The target was a bacterial 2'-5' RNA ligase family protein: MPLHSLDLVFSPAHDAAIRERWDALERAGLPNLARHRGSSNAPHVTVLSAPRFEESVLQRARELFGTLLPCTLPVTGLVVLGRGPWVLAEALAVPAAVLTAVEDLRALQTDGPEESRPWVPHVTLAKRMDGPTVARALEVLGASPAPEILEVTALRRWNPELRETTVEAP

The starting design was a minibinder of 71 residues: MVLIVNVNLPDVDVVWVFRKRGGGWDVRVEVFSRRSGRLLRELRFFVRDEDLAELMENIGSEEFSIRVLER

Here is the predicted structure of the unmutated complex.
């Protein structure tokens, strides 16, 4: 069952900066997200996923992010997530107000794939990498600078059933 | 260059932080309680560049993480 998501998306300049990171992996023949086709394929930070969202959750998200956006998130390095095969991503720092807002939303959504884990803010570069592939990706990505910051301009809702996005905030 | 590896186990999260240093990586491993978020344990060591791929093969293994926790 594909999941709906609430995602933070970036200014055009920073969207392009992440797409260049995807493209660097693609040029090296490594897994990456540039190969995903579709107009909705964009760099993003997922704050919440669920089989569906109740309207009350969406209203709260609009309230919280209507006051927080736009904002700037520092890029702090690379992160791998999971237990293998790995997700490789840019790791982000977030202001306390953003962290609190995301945690508040996650507490409201009880039927999501919570996994009962703290939120690890990140921008995915590739999925389903094994360890040797991650090591190769580090060499490729280390050859050029990552963006130092990412400007977040909107909160977007993804509906996988309709294949539609909706801007929910600011 | 910084690499973070977040390993999710049933009762703890094990966070590895690799910081690049000539010929290898300075590694810090932190173990956090899932319930409280408190830091339970910290380990530090160095990993050579040639050993990183093998480490990454094992780093998500529950058995491997348990060995690290038992040190």
């Amino acid at each position: 069952m594909p999941l709906h998501s609430l995602d933070l998306v970036f200014s055009p300049a920073h969207d392009a900066a992440i797409r260049e990171r995807w493209d660097a992996l693609e040029r090296a023949g490594l897994p990456n997200l540039a190969r995903h086709r579709g107009s909705s394929n964009a760099p993003h930070v997922t704050v919440l996923s669920a089989p569906r969202f109740e309207e009350s959750v969406l209203q709260r998200a609009r309230e919280l992010f209507g006051t927080l956006l736009p904002c700037t998130l520092p890029v702090t390095g690379l992160v791998v997530l999971g237990r293998g095969p790995w997700v490789l991503a840019e790791a982000l720092a977030v202001p306390a107000a953003v962290l609190t807002a995301v945690e508040d939303l996650r507490a409201l959504q009880t039927d999501g794939p919570e996994e009962s884990r703290p939120w690890v803010p990140h921008v995915t570069l590739a999925k389903r990498m094994d360890g040797p592939t991650v090591a190769r990706a580090l060499e490729v990505l280390g050859a050029s600078p990552a963006p130092e910051i990412l400007e977040v301009t909107a909160l977007r809702r993804w509906n996988p059933e309709l294949r539609e996005t909706t801007v929910e905030a600011p | 260059m910084v690499l973070i590896v977040n390993v999710n186990l049933p009762d703890v999260d094990v966070v590895w932080v690799f910081r690049k240093r000539g010929g290898g990586w300075d590694v810090r491993v932190e173990v956090f309680s899932r319930r409280s978020g408190r830091l339970l344990r910290e380990l530090r060591f160095f990993v050579r560049d040639e050993d990183l791929a093998e480490l990454m093969e094992n780093i998500g293994s529950e058995e491997f993480s348990i060995r690290v926790l038992e040190r």

The site combined a hydrophobic target strand, L78 to L81, with nearby W86, a helix running from G131 through L138, and loops carrying R83 and R117. The binder laid its first strand along the target's, making backbone hydrogen bonds to L78 and V80, while its first helix rested against W86, G131 and P132. Salt bridges joined binder D13 to target R117 and binder E62 to target R83.

Every structure and binding outcome here came from computation, and nothing was measured. Each round edited the running best, initially the starting design.

Round 1 tried N8R, and predicted binding stayed about the same. On the binder's first strand, the asparagine had leaned against target R117, whereas the longer arginine hydrogen-bonded to the backbone of E115 and R117. However, R117 lost its salt bridge with binder D13 and its hydrogen bond with binder L9, so gains and losses may have cancelled. The edit was not kept.

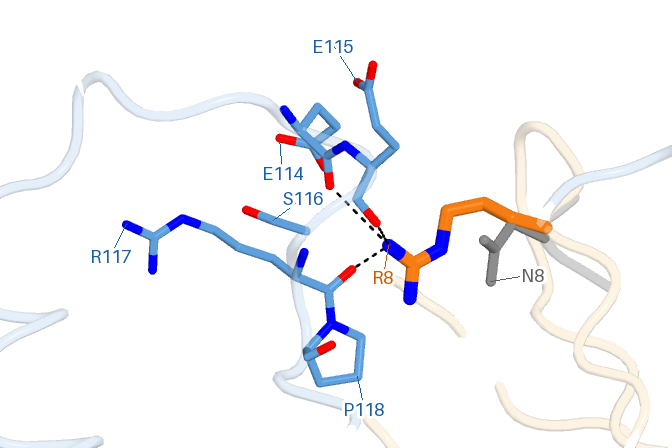
N8R beside target E114 through P118, with the old side chain in gray, the new one in orange and target residues in blue. Dashes in these pictures mark polar contacts in a single prediction; the text counts only contacts that most of the models share.

Round 2 combined N6V+N8E+D13E+G60Y and scored about level with the starting design, which stayed in place. Binder E8 formed a salt bridge with target R117 as position 13 gave one up. In the first helix, Y60 reached target G82, R83 and W86, a surface the glycine had hardly met, but V6 lost the backbone pairing with target V80. This looked like another even exchange.

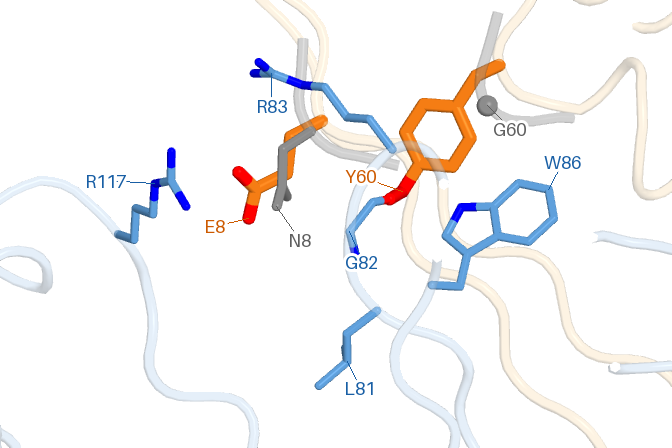
G60Y and N8E with target L81, G82, R83, W86 and R117.

In round 3, M56I was predicted to boost binding. The methionine, in the binder's first helix, had rested on target G131. Isoleucine kept that contact, added packing against W86 and V134, and made a backbone hydrogen bond to W86. Its compact, branched shape probably seated the helix better on this hydrophobic patch. Binder A53 also settled against target P132, and although N6 lost its pairing with target V80, this became the running best.

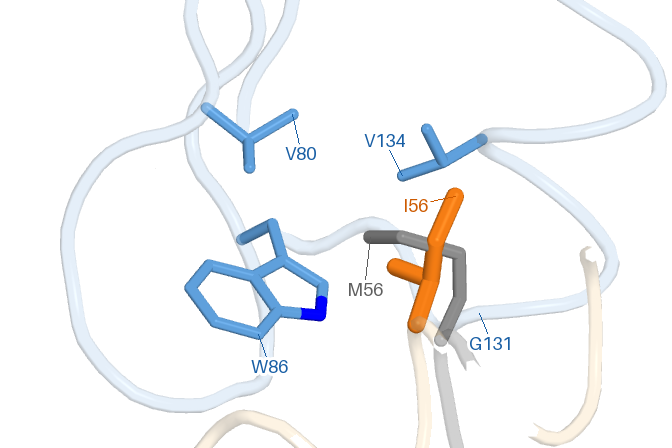
M56I among target V80, W86, G131 and V134.

With A53V+E57F in round 4, predicted affinity fell sharply, and the pair was dropped. Binder A53 had sat against target P132, and E57 had hydrogen-bonded to the backbone of target G131. The variant could not be placed reliably, leaving no new contacts to read. Extra bulk may have crowded the helices, and phenylalanine cannot make a side-chain hydrogen bond like glutamate's, but neither edit could be blamed alone.

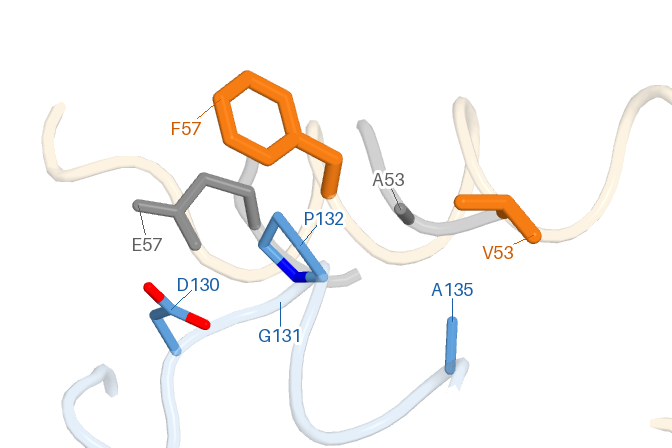
A53V and E57F near target D130, G131, P132 and A135.

Round 5 made N6F, and computed binding went up. The asparagine on the binder's first strand had only grazed target V80, G82 and V120, while phenylalanine packed against V79. A large nonpolar ring plausibly suited this valine-rich surface better than a small amide did. The edit was carried forward.

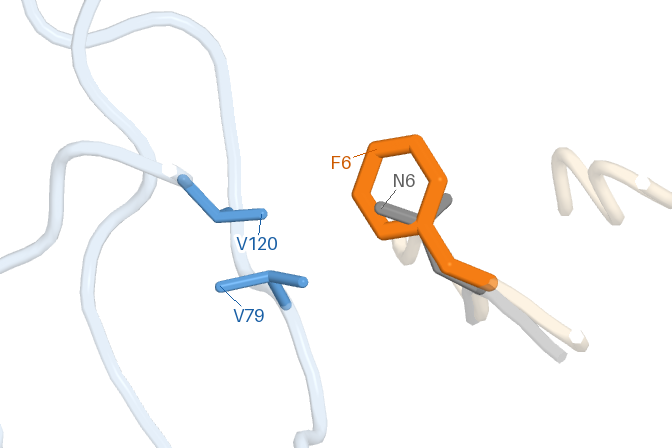
N6F with target V79 and V120.

E57D, in round 6, scored above the running best and replaced it. The binder's glutamate had bonded to the backbone of target G131 while lying close to the negative charge of D130. Aspartate, one carbon shorter, kept the hydrogen bond without that close approach, which likely eased repulsion. Elsewhere, binder F6 picked up contact with target V120.

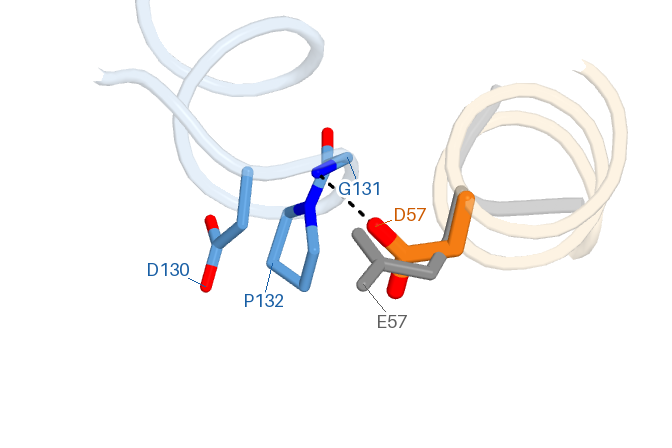
E57D next to target D130, G131 and P132.

Round 7 tested L55F, which made predicted binding weaker and was discarded. Neither residue at this position in the binder's first helix touched the target consistently, so the contacts did not explain the loss.

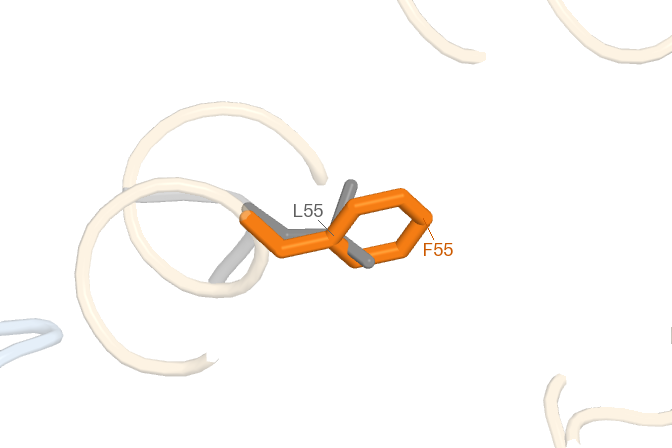
L55F, with no target residue near enough to draw.

Round 8 returned to N8R, and predicted affinity was essentially unchanged. Binder position 8 traded a backbone hydrogen bond to target R83 for a bond to the backbone of R117 and packing on P118. Meanwhile, binder G60 bonded to target R83, and F6 left target V79 and V120 for P118. The contacts seemed merely to have been rearranged, and the running best stood.

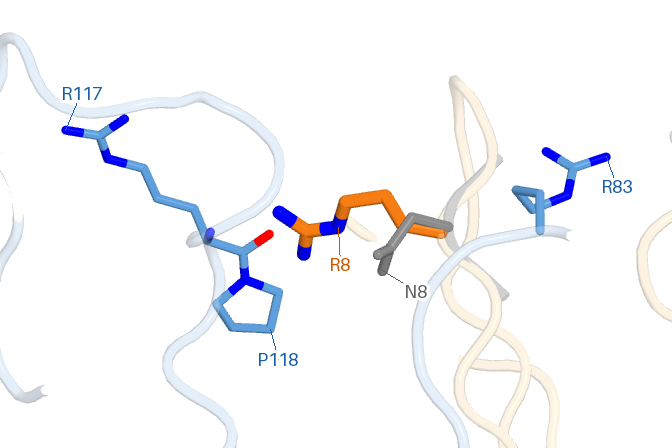
N8R with target R83, R117 and P118.

In round 9, D13N+A53L scored far below the running best and was rejected. No trustworthy model of the complex emerged. Binder D13 had by then only brushed target P118, whereas A53 lay directly against P132. Both variants that enlarged A53 had fared very poorly, suggesting little room there, though each carried a second edit.

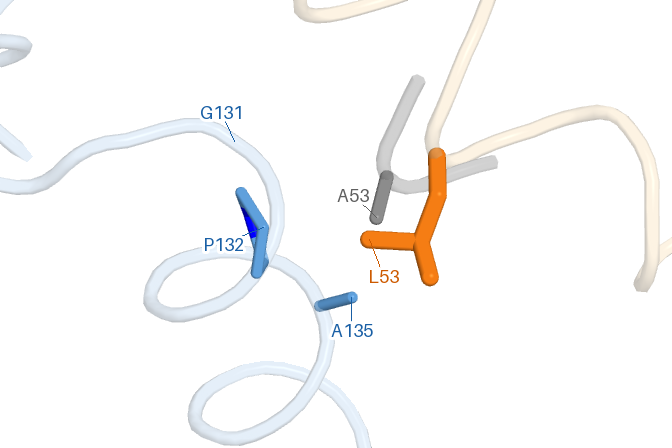
A53L beside target G131, P132 and A135.

Round 10 paired L3F+N8R, and predicted binding was stronger. On the binder's first strand, F3 retained leucine's contacts with target L78 and L138 but not V79. R8 hydrogen-bonded to the backbone of target E115, R117 and P118, a natural job for arginine's hydrogen-bond donors. Strand pairing also shifted: binder V2 let go of target L78, while F6 bonded to the backbone of V80 and G82 and packed against L81.

Both edits were kept. Since N8R alone had made no difference on this same design, L3F appeared to matter, either by itself or by helping the arginine settle.

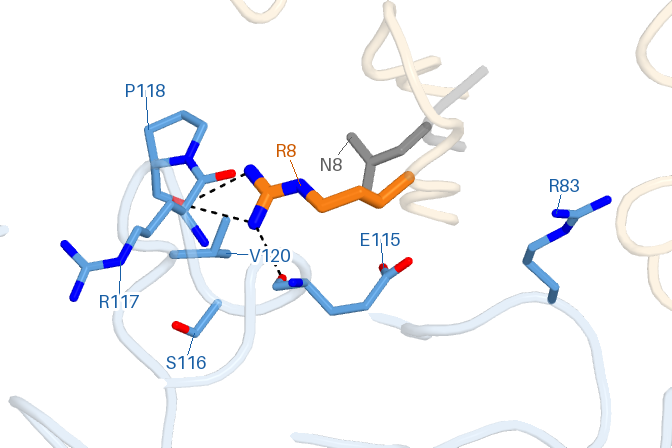
N8R among target R83, E115, S116, R117, P118 and V120.

Computed binding held steady with I4V in round 11, and the edit was not adopted. Like isoleucine, the binder's valine paired with the backbone of target L78 and V80 and packed against V79. Both side chains favor strands, and isoleucine's extra carbon apparently added little.

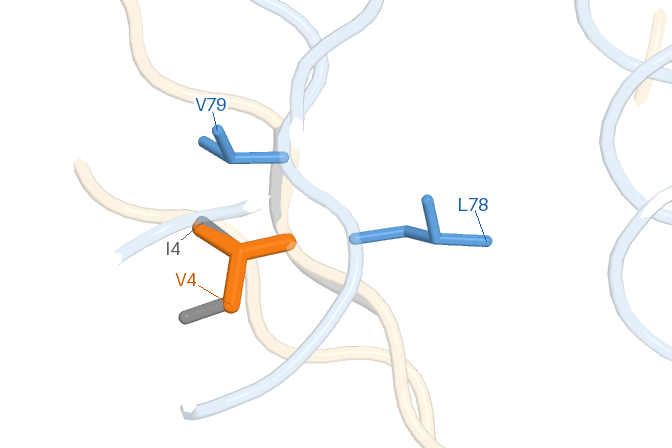
I4V against target L78 and V79.

Round 12 brought I4V+L9F+F45L+I59A, and predicted affinity rose, so all four joined the running best. Binder V4 preserved the strand contacts, F9 lay against target R83 as leucine had, and position 45 still had no lasting contact with the target. A59 largely withdrew from target W86, while binder D57 gained a hydrogen bond to that tryptophan and A53 gained contact with target G131. Trimming position 59 may have let the helix reseat, but no single edit could be credited.

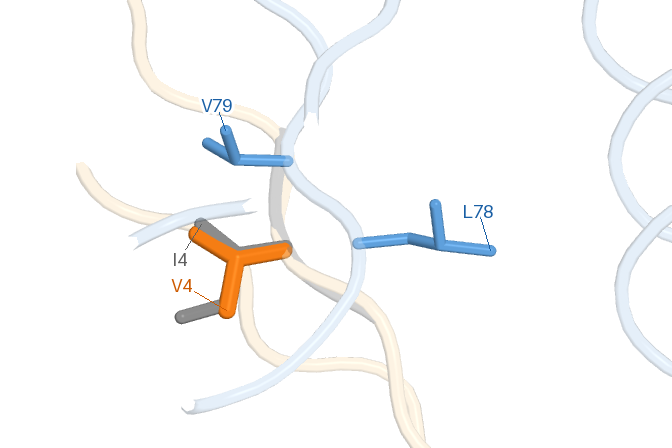
I4V, one of the four edits, with target L78 and V79.

In round 13, R8Q+F9Y+L52F+D57I was predicted to diminish binding greatly and was set aside. The binder had no dependable placement on the target. The edits removed both the arginine that bonded to target E115, R117 and P118 and the aspartate that bonded to W86 and G131. Those losses were plausible causes, though the added hydroxyl near target R83 or the larger ring near A135 could also have contributed.

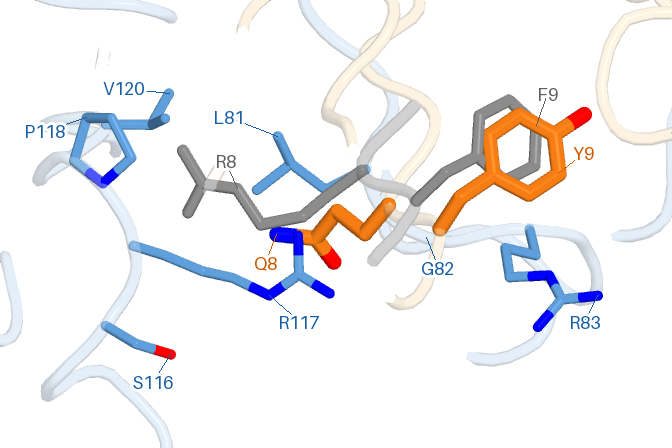
R8Q and F9Y with target residues including G82, R83, R117 and P118.

Round 14 tried D57Y, and computed binding went down. The binder's aspartate had hydrogen-bonded to target W86 and the backbone of G131, whereas tyrosine found no stable contact. Binder A53 also slipped off G131. The ring was probably too large to reproduce those short polar links, and D57 stayed.

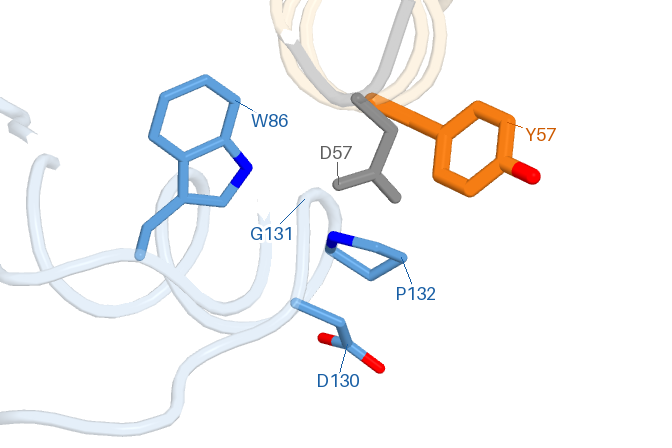
D57Y near target W86, D130, G131 and P132.

F32Y, in round 15, scored about the same as the running best and was not kept. This position on the binder's third strand made no persistent contact with the target before or after, consistent with the added hydroxyl mattering little.

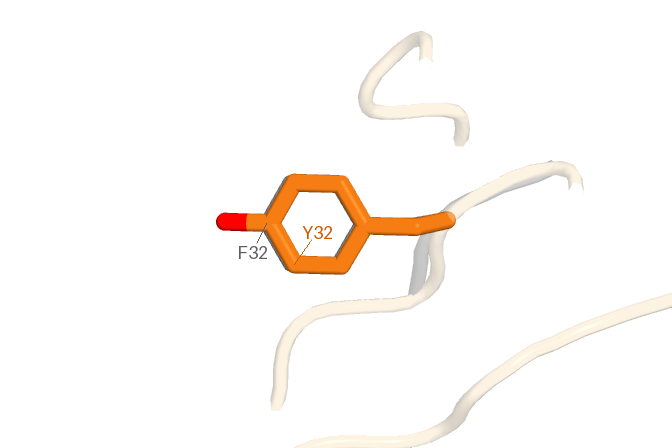
F32Y, with no target residue within drawing range.

The best design overall came from round 12 and scored far above the start, with a confidently predicted interface. It carried L3F+I4V+N6F+N8R+L9F+F45L+M56I+E57D+I59A.

Its sequence was: MVFVVFVRFPDVDVVWVFRKRGGGWDVRVEVFSRRSGRLLRELRLFVRDEDLAELIDNAGSEEFSIRVLER

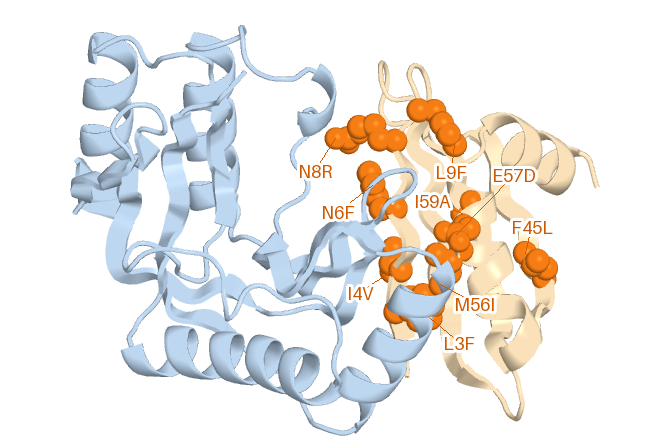
The whole final complex, with the target in pale blue, the binder in pale orange and side chains that differ from the start as orange spheres.

The predictions favored a binder strand paired with the backbone of target L78 and V80 and lined with hydrophobic side chains. That meant phenylalanine at binder position 3 against target L78 and L138, valine or isoleucine at 4 against V79, and phenylalanine at 6 against L81 and V120. Arginine at binder position 8 tied down the target backbone around E115 to P118, though it was part of a gain only alongside L3F.

In the binder's first helix, they favored a small alanine at 53 against target G131 and P132, a branched isoleucine at 56 against W86, and a short aspartate at 57 that bonded to W86 and G131 while keeping clear of D130. They argued against a bulky or nonpolar residue at binder position 57, phenylalanine at 55 and, less certainly, anything larger than alanine at 53.